Designing a minibinder for a leotiomyceta NAD(P)-binding protein

The binder covers a surface of this NAD(P)-binding protein made largely of loops, rich in glycine and proline and bordered by basic side chains and a partly hydrophobic helix.

Target sequence: MSFVVFISGIGRGFAEAYLSRPNHTVIGSIRETAASTPAVAELRSFTPANGSKLMLVTIESKSPTDAANALKEVADSGIDHLDLVIANAGGTPVPTTPFESVEAHEMIREYQVNAVGPLMLFQACRPLLQKSQSPKWISISTGGGSITLMGTIRSWDGAAYAAAKAALNWITRAIHFTNEGLTAIAINPGLVGTDIGNWIAKEWKIPPTYTIEESVTGMMKVIDGATREESSGKFFRMNGEELPW

Starting binder, 67 residues: MKLTKEQIKINLNILIHAIINGEWDLDDEVLDSYIEFVEENIKSDDFSEEKKEALRKLLKKLKEMRA

Computed backbone of the complex, before any changes:
């Protein structure tokens, strides 16, 4: 029986890492126009480990109904459970507007994409998660969503993004409290570096970054070790440190 | 408007995180905003040529994603 992972807003790092494990079914969501891109073609051509396979479904970031349709497609294909859902939220436009001048439509847009979207995904996934022996829900959040750390992070400089991620953190705890037997955590992937990000970080004296592989490996270690008893209802950095809400 | 150094930092973190995690699934609106943000900062007189070169490499990657 395969381990079944759903990754929303599919990113190559998680997808390829889980496909590299034997007997994994990896389900990723993409928006419809992405289906014909070279990046998706490259992902489809990735050679999975023995017994592993990829399925792609369509979820538009602002749609309140696409998650239900996508998970119906998953079930109709013969997949009868989900072991892991990684809610990998959609992107946020830049530049964000500071708190004192942020407009209502920016706040609403970020809440829709980064909080409502994951909630609709959870509701759609819940029946299949209930069929797993050890189901896990992972919200990909940010330190900027921590209310406790606002003074350190200065999250008011990205007000809409930060407020939406704080809402996602709240939703993650609600999932924990309302679903016994489900492990529900939020993870901050850290400051993830690419070659481009590393060039910018050095030029702007931004704190040291992790590689995409280091961030994904770190997050997967947190996910693998997460339990209902010790981890659920908590917020973690990719290195395993517990973060305050 | 002219962003502070800390505002530039948080927006770069948002942009880089989104590219890595949502590389194939960014709305056109979001990706266009990233291209425009980087293009605007390349034109700034406040940046050294070395900083502008790093931004040009980022811009090339963003345009490849948009194509």
């Amino acid at each position: 029986m395969s381990f079944v992972v759903f990754i929303s807003g599919i990113g190559r790092g998680f997808a390829e890492a889980y496909l590299s494990r034997p007997n994994h079914t990896v389900i990723g969501s993409i928006r419809e126009t992405a289906a014909s891109t070279p990046a998706v073609a490259e992902l489809r051509s990735f050679t999975p480990a023995n017994g592993s396979k990829l399925m792609l479904v369509t979820i538009e970031s602002k749609s309140p109904t696409d998650a239900a349709n996508a998970l119906k497609e998953v079930a109709d294909s013969g997949i009868d459970h989900l072991d892991l859902v990684i809610a990998n939220a959609g992107g946020t436009p830049v530049p964000t507007t500071p708190f004192e001048s942020v407009e209502a439509h920016e706040m609403i847009r970020e809440y829709q994409v980064n909080a409502v979207g994951p909630l609709m995904l959870f509701q759609a996934c819940r029946p299949l998660l209930q069929k797993s022996q050890s189901p896990k829900w992972i919200s990909i959040s940010t330190g900027g969503g921590s209310i406790t750390l606002m003074g350190t992070i200065r999250s008011w400089d990205g007000a809409a993004y930060a407020a939406a991620k704080a809402a996602l953190n709240w939703i993650t705890r609600a999932i924990h409290f309302t679903n016994e037997g489900l492990t529900a955590i939020a993870i901050n992937p850290g400051l993830v570096g690419t070659d481009i990000g590393n060039w910018i970080a050095k030029e702007w004296k931004i704190p040291p970054t992790y590689t995409i592989e280091e961030s994904v490996t770190g997050m997967m270690k947190v996910i693998d070790g997460a339990t209902r008893e010790e981890s659920s209802g908590k917020f973690f950095r990719m290195n395993g440190e517990e973060l305050p809400w | 408007m002219k962003l502070t150094k800390e505002q530039i930092k948080i927006n770069l973190n948002i942009l880089i995180h989104a590219i890595i995690n949502g590389e194939w699934d960014l709305d056109d609106e979001v990706l266009d905003s990233y291209i425009e943000f980087v293009e605007e900062n390349i034109k700034s007189d406040d940046f050294s040529e070395e900083k502008k070169e790093a931004l040009r490499k980022l811009l090339k990657k963003l345009k490849e994603m948009r194509a």

Every structure and outcome here comes from computation, with nothing measured in a laboratory. Each candidate is built from and compared with the template, the best design so far.

1. Problem: Binder Trp24 rests against target Ile10 and Val40, Tyr34 hydrogen-bonds to the target's Thr92 backbone, and Ala54 grazes target Trp199. What do W24N, Y34L and A54Y do? Solution: Predicted affinity is much lower. No reliable pose emerges, so blaming lost aromatic packing is only a guess.

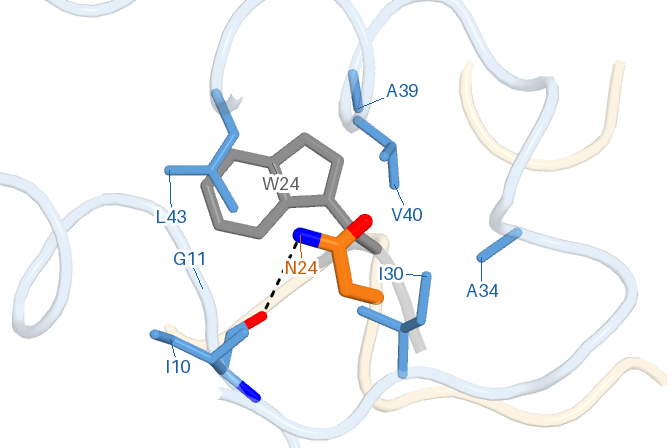
W24N is shown with the old side chain gray, the new one orange, and target residues including Ile10 and Val40 blue. Throughout, dashed lines are the polar contacts of just the one model drawn; some don't hold up in repeat predictions, and the text doesn't count them.

2. Problem: Binder Asp28 pairs with target Arg31, and Glu29 with target Lys62 and Arg109, while Val30 lies on target Gly91 to Pro93. How do D28Q, E29I and V30M fare? Solution: The candidate underperforms in silico. Met30 keeps valine's contacts, but the salt bridges vanish, suggesting that this basic patch prefers acidic partners.

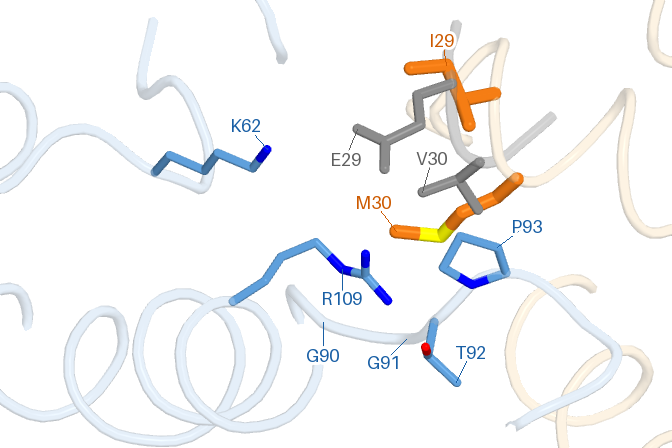
V30M and E29I near target Lys62, Pro93 and Arg109.

3. Problem: Binder Asn21 touches target Asn88. What follows from N21M? Solution: The substitution is expected to enhance affinity and enters the template. Methionine retains that contact, reaches target Phe14, Ile140, Pro189 and Met219, and adds a backbone hydrogen bond with target Gly11. Its longer, nonpolar side chain probably fills a hydrophobic pocket.

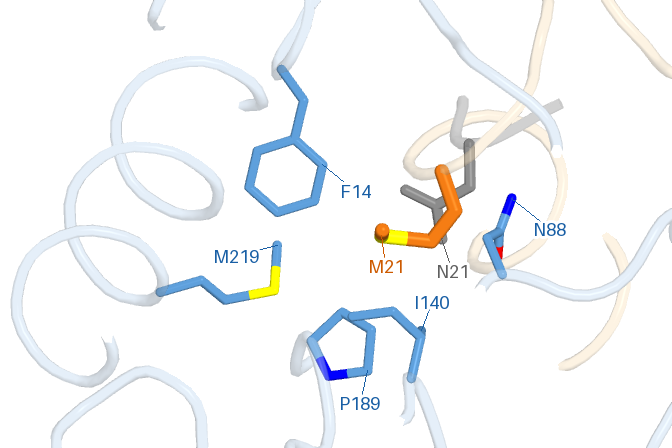
N21M among target Phe14, Ile140, Pro189 and Met219.

4. Problem: Binder Asn11 hydrogen-bonds to target Thr96, Ile16 meets target Val192, and Glu29 pairs with target Arg109. What about N11H, I16D and E29D? Solution: Predicted binding is far weaker. The binder cannot be placed with confidence, leaving no contacts to explain the loss.

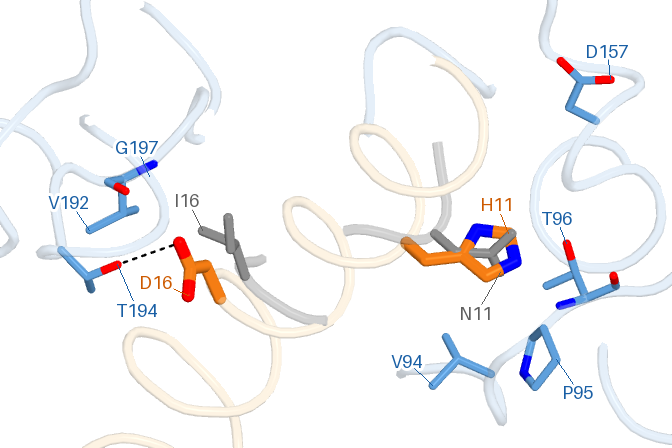
N11H and I16D near target Thr96 and Val192.

5. Problem: Binder Lys9 contacts target Glu203 and Trp204, Leu15 brushes target Val94, and Lys57 has no lasting partner. How do K9R, L15A and K57R compare? Solution: The predicted effect is negative. Arg57 gains a salt bridge to target Asp195, but Arg9 loses the bridge to target Glu203 and Ala15 makes no stable contact. The losses may outweigh the gain.

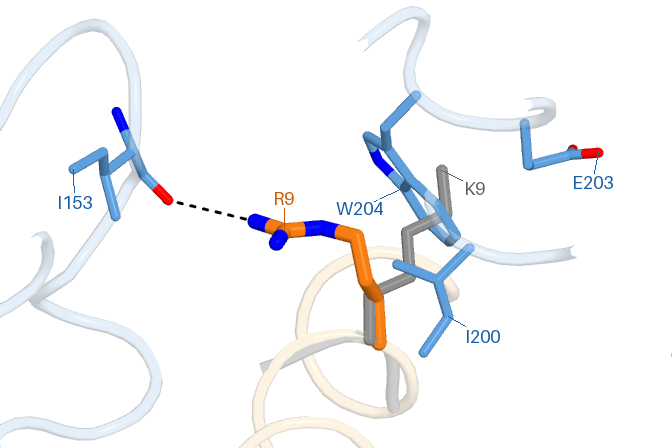
K9R beside target Glu203 and Trp204.

6. Problem: Binder Ala18 only just reaches target Gly91. What does A18N do? Solution: Predicted affinity is about the same, and the template stays. Asparagine sits more firmly against that glycine, perhaps offset by losses elsewhere, including binder Met21's backbone bond with target Gly11.

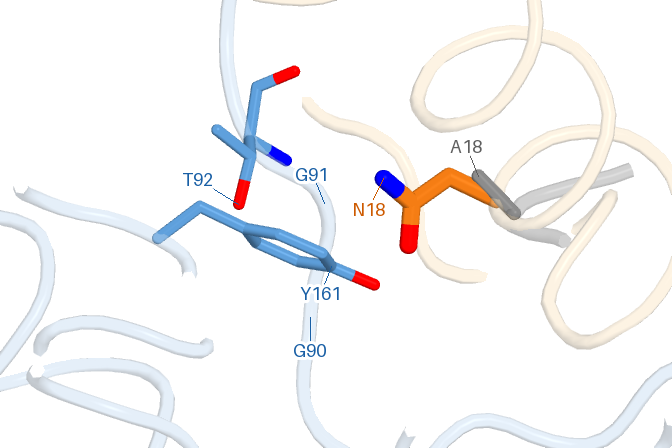
A18N beside target Gly90, Gly91 and Thr92.

7. Problem: Binder Lys9 pairs with target Glu203, Ile16 meets target Val192, Gly22 skims target Asn88, and Lys51 lies against target Trp199. What comes of K9F, I16E, G22T and K51L? Solution: This candidate outperforms in silico and becomes the template. In a shifted pose, Phe9 and Leu51 both reach target Ile200, and Thr22 settles against target Asn88. Glu16 hydrogen-bonds to target Thr194 and the Gly197 backbone. Nonpolar groups plausibly suit the face of this target helix, and a carboxylate the amides at its start, though no substitution can be credited alone.

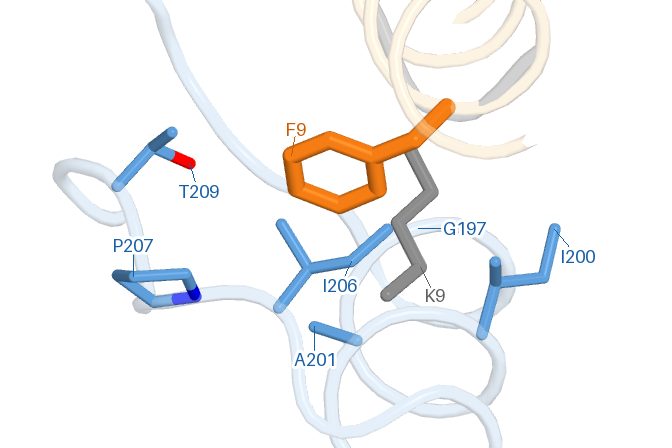
K9F near target Ile200 and Ile206, with the old binder laid onto the new pose.

8. Problem: Binder Asn13 grazes target Leu191, Ile20 touches target Ile212, Met21 contacts target Phe14 and Val216, and Asp27 pairs with target Arg109. How do N13H, I20W, M21T and D27W fare? Solution: They are expected to reduce affinity sharply. His13, Trp20 and Trp27 all find contacts, but Thr21 keeps only backbone bonds and position 27 loses its salt bridge. Either loss could be responsible.

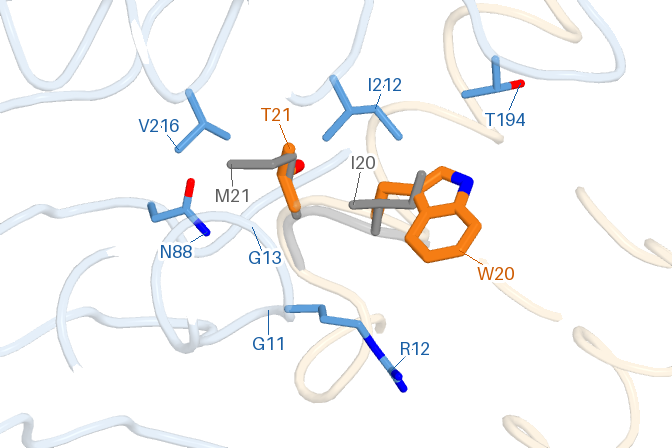
M21T and I20W near target Asn88, Ile212 and Val216.

9. Problem: Binder Trp24 spreads over target Ile10 to Arg12, Ile30, Ala34, Ala39, Val40 and Leu43. What does W24E do? Solution: Predicted affinity is lower. Glutamate covers less of the patch, and the backbone bond with target Arg31 disappears, as do hydrogen bonds from binder Glu16 and Ile20. In this template, tryptophan may help hold the surrounding backbone in place.

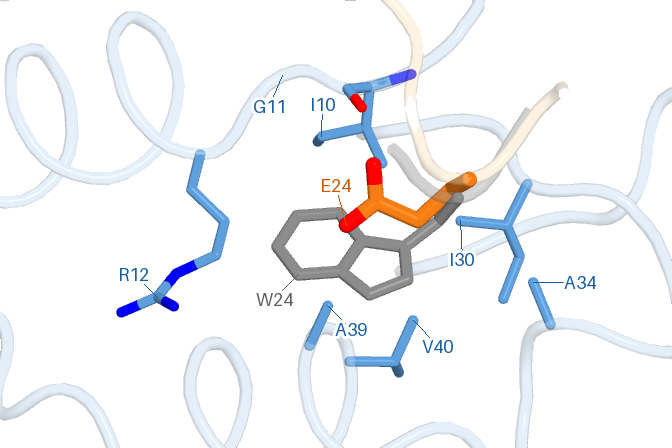
W24E among target Ile10, Ile30, Ala34 and Val40.

10. Problem: Binder Glu16 hydrogen-bonds to target Thr194, Asp27 and Glu29 pair with target Arg109, and Tyr34 lies on target Pro93 and Val94. What follows from E16Y, D27S, E29Y and Y34L? Solution: The predicted effect is strongly negative, with no dependable pose. Removing several polar anchors together is a plausible cause.

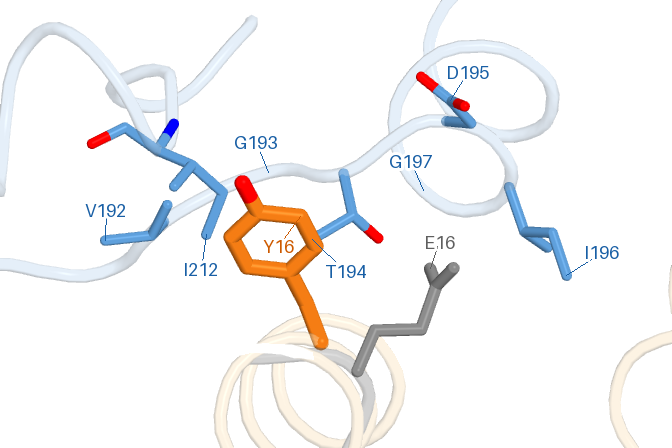
E16Y near target Thr194 and Gly197, with the candidate laid onto the template's pose.

11. Problem: Binder Asn13 lightly touches target Leu191, Ile20 meets target Ile212, and Trp24 covers the patch around target Ile10. What about N13L, I20N and W24E? Solution: Predicted binding is stronger, and all three enter the template. Leu13 nestles against target Leu191, Gly197, Ile200 and Trp204, Asn20 meets target Val192, and Glu24 this time keeps the backbone bond with target Arg31. Burying leucine may drive the gain, but it is not tested alone.

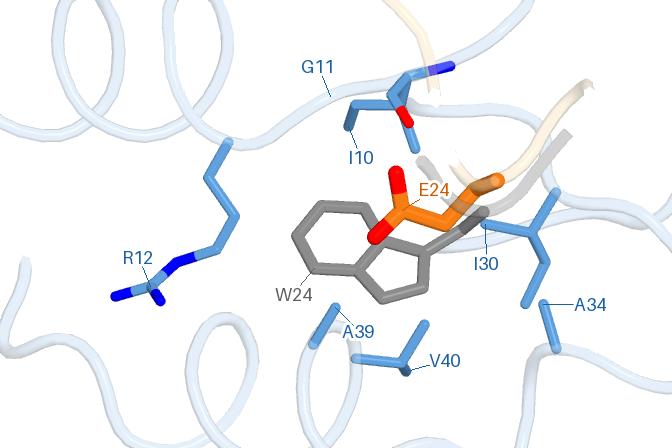
W24E beside target Ile10, Ile30 and Val40.

12. Problem: Binder Phe9 contacts target Trp199, Ile200 and Trp204, Glu23 touches target Ala39, and Leu58 rests on target Ile196. How do F9N, E23L and L58R compare? Solution: The candidate underperforms in silico. Leu23 gains contacts around target Ile10 and Arg58 keeps its partner, but Asn9 misses the tryptophans. Placing polar groups against the hydrophobic helix probably costs more than the leucine adds.

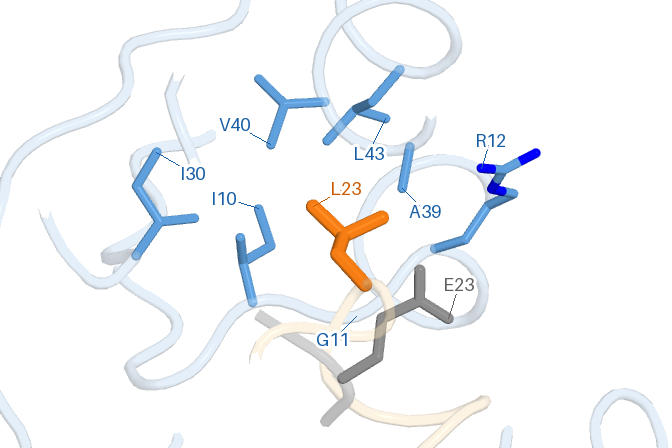
E23L near target Ile10, Ala39 and Leu43.

13. Problem: Binder Asp28 pairs with target Arg31, Tyr34 engages target Thr92 to Val94, and Arg66 has no regular partner. What do D28E, Y34N and R66I do? Solution: Predicted binding is weaker. Neither Glu28 nor Ile66 holds a contact, and Asn34 retains only target Val94. The missing salt bridge, ring packing and tyrosine hydrogen bond could each contribute.

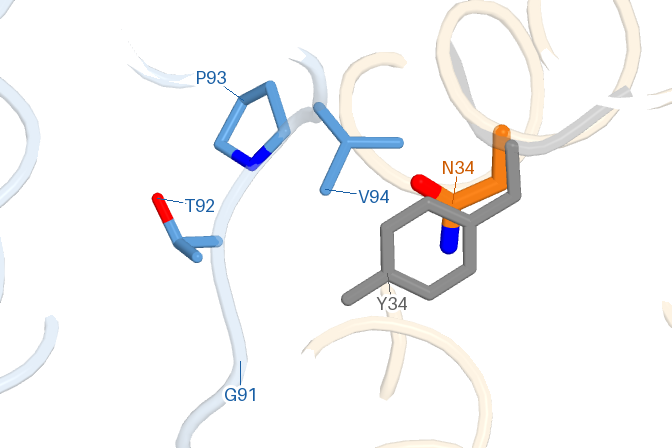
Y34N beside target Thr92, Pro93 and Val94.

14. Problem: Binder Glu24 touches target Ile10, Ile30, Ala34 and Val40. What does the reversal E24W do? Solution: Predicted affinity is essentially unchanged, so glutamate stays. Tryptophan covers more surface, but here both residues keep the backbone bond with target Arg31. Taken with candidate 9, this suggests that backbone placement matters more than side-chain size.

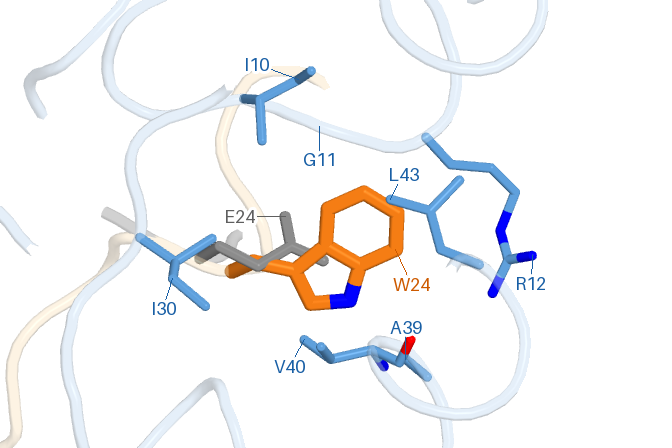
E24W among target Ile10, Arg12, Val40 and Leu43.

15. Problem: The backbones of binder Glu24 and Leu26 hydrogen-bond to target Arg31, while binder Glu50 and Leu51 contact target Trp199. What comes of E24R, L26K, E50A and L51F? Solution: Predicted affinity is far lower. Phe51 adds target Ile196, but Arg24, Lys26 and Ala50 make only glancing contact. Repulsion between the new positive charges and target Arg31 may loosen the binder's loop.

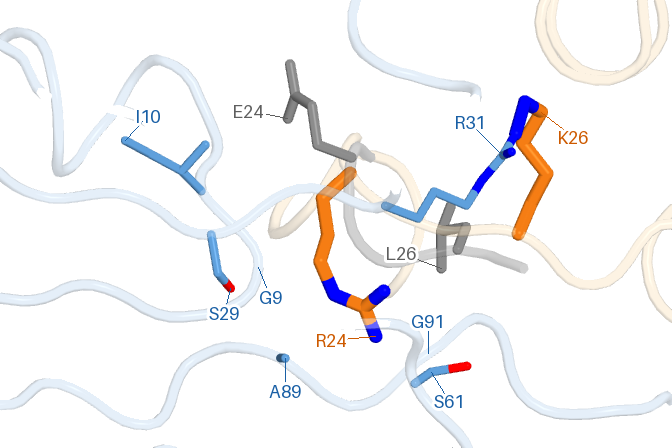
E24R and L26K near target Ile10 and Arg31.

16. Problem: Binder Phe37 lies against target Val94 and Pro95. How does F37S fare? Solution: It is expected to reduce affinity greatly. Serine makes no lasting contact, and binder Leu3 and Asn11 also lose packing on that loop. The large nonpolar ring probably supports this whole part of the interface.

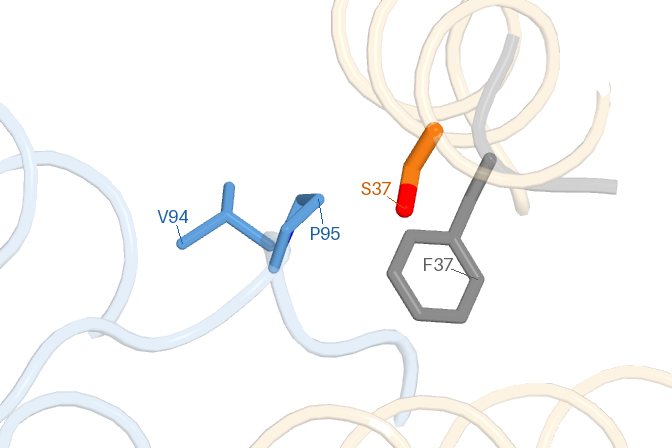
F37S beside target Val94 and Pro95.

17. Problem: Binder Asn11 touches target Val94 and Pro95 and hydrogen-bonds to the target's Thr96 backbone. What follows from N11D? Solution: The predicted effect is neutral, and asparagine remains. Aspartate keeps these contacts and adds a bond to the threonine side chain, while some packing elsewhere fades. Similar shape may explain the tolerance.

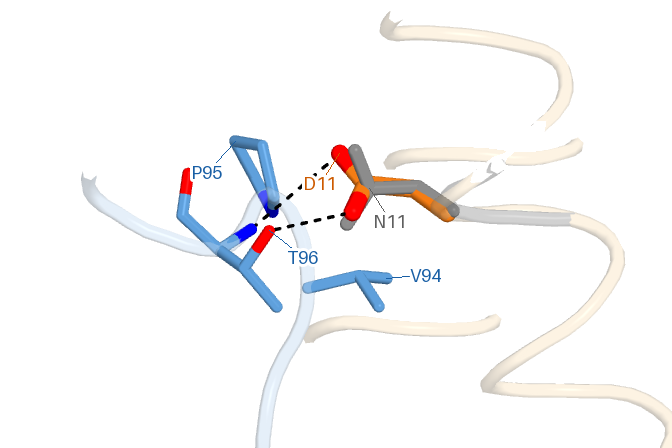
N11D beside target Val94, Pro95 and Thr96.

The best design overall is candidate 11, carrying K9F, N13L, I16E, I20N, N21M, G22T, W24E and K51L. Its interface is modelled confidently, and its predicted affinity is far higher than the starting binder's.

Final sequence: MKLTKEQIFINLLILEHAINMTEEDLDDEVLDSYIEFVEENIKSDDFSEELKEALRKLLKKLKEMRA

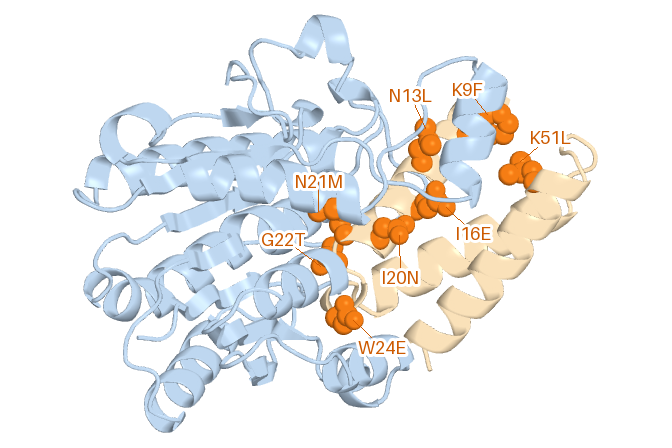
The final complex, with the target pale blue, the binder pale orange, and side chains that differ from the start as orange spheres.

The predictions favor a large nonpolar side chain, Phe37, against target Val94 and Pro95, and methionine at binder position 21 near target Pro189. Single substitutions support both. Combined substitutions, which are less conclusive, favor hydrophobic binder residues at 9, 13, 51 and 58 along the target's Ile196 to Trp204 helix, with binder Glu16 accepting hydrogen bonds at its start. They also favor binder Tyr34 beside target Thr92, and acids at binder positions 27 to 29 facing target Arg31, Lys62 and Arg109.

Binder position 11 accepts asparagine or aspartate, 18 alanine or asparagine, and 24 tryptophan or, depending on the other residues, glutamate. The predictions argue against swapping the aromatics at 9, 34 and 37 for small polar residues, stripping the acidic stretch, or bringing positive charge toward target Arg31.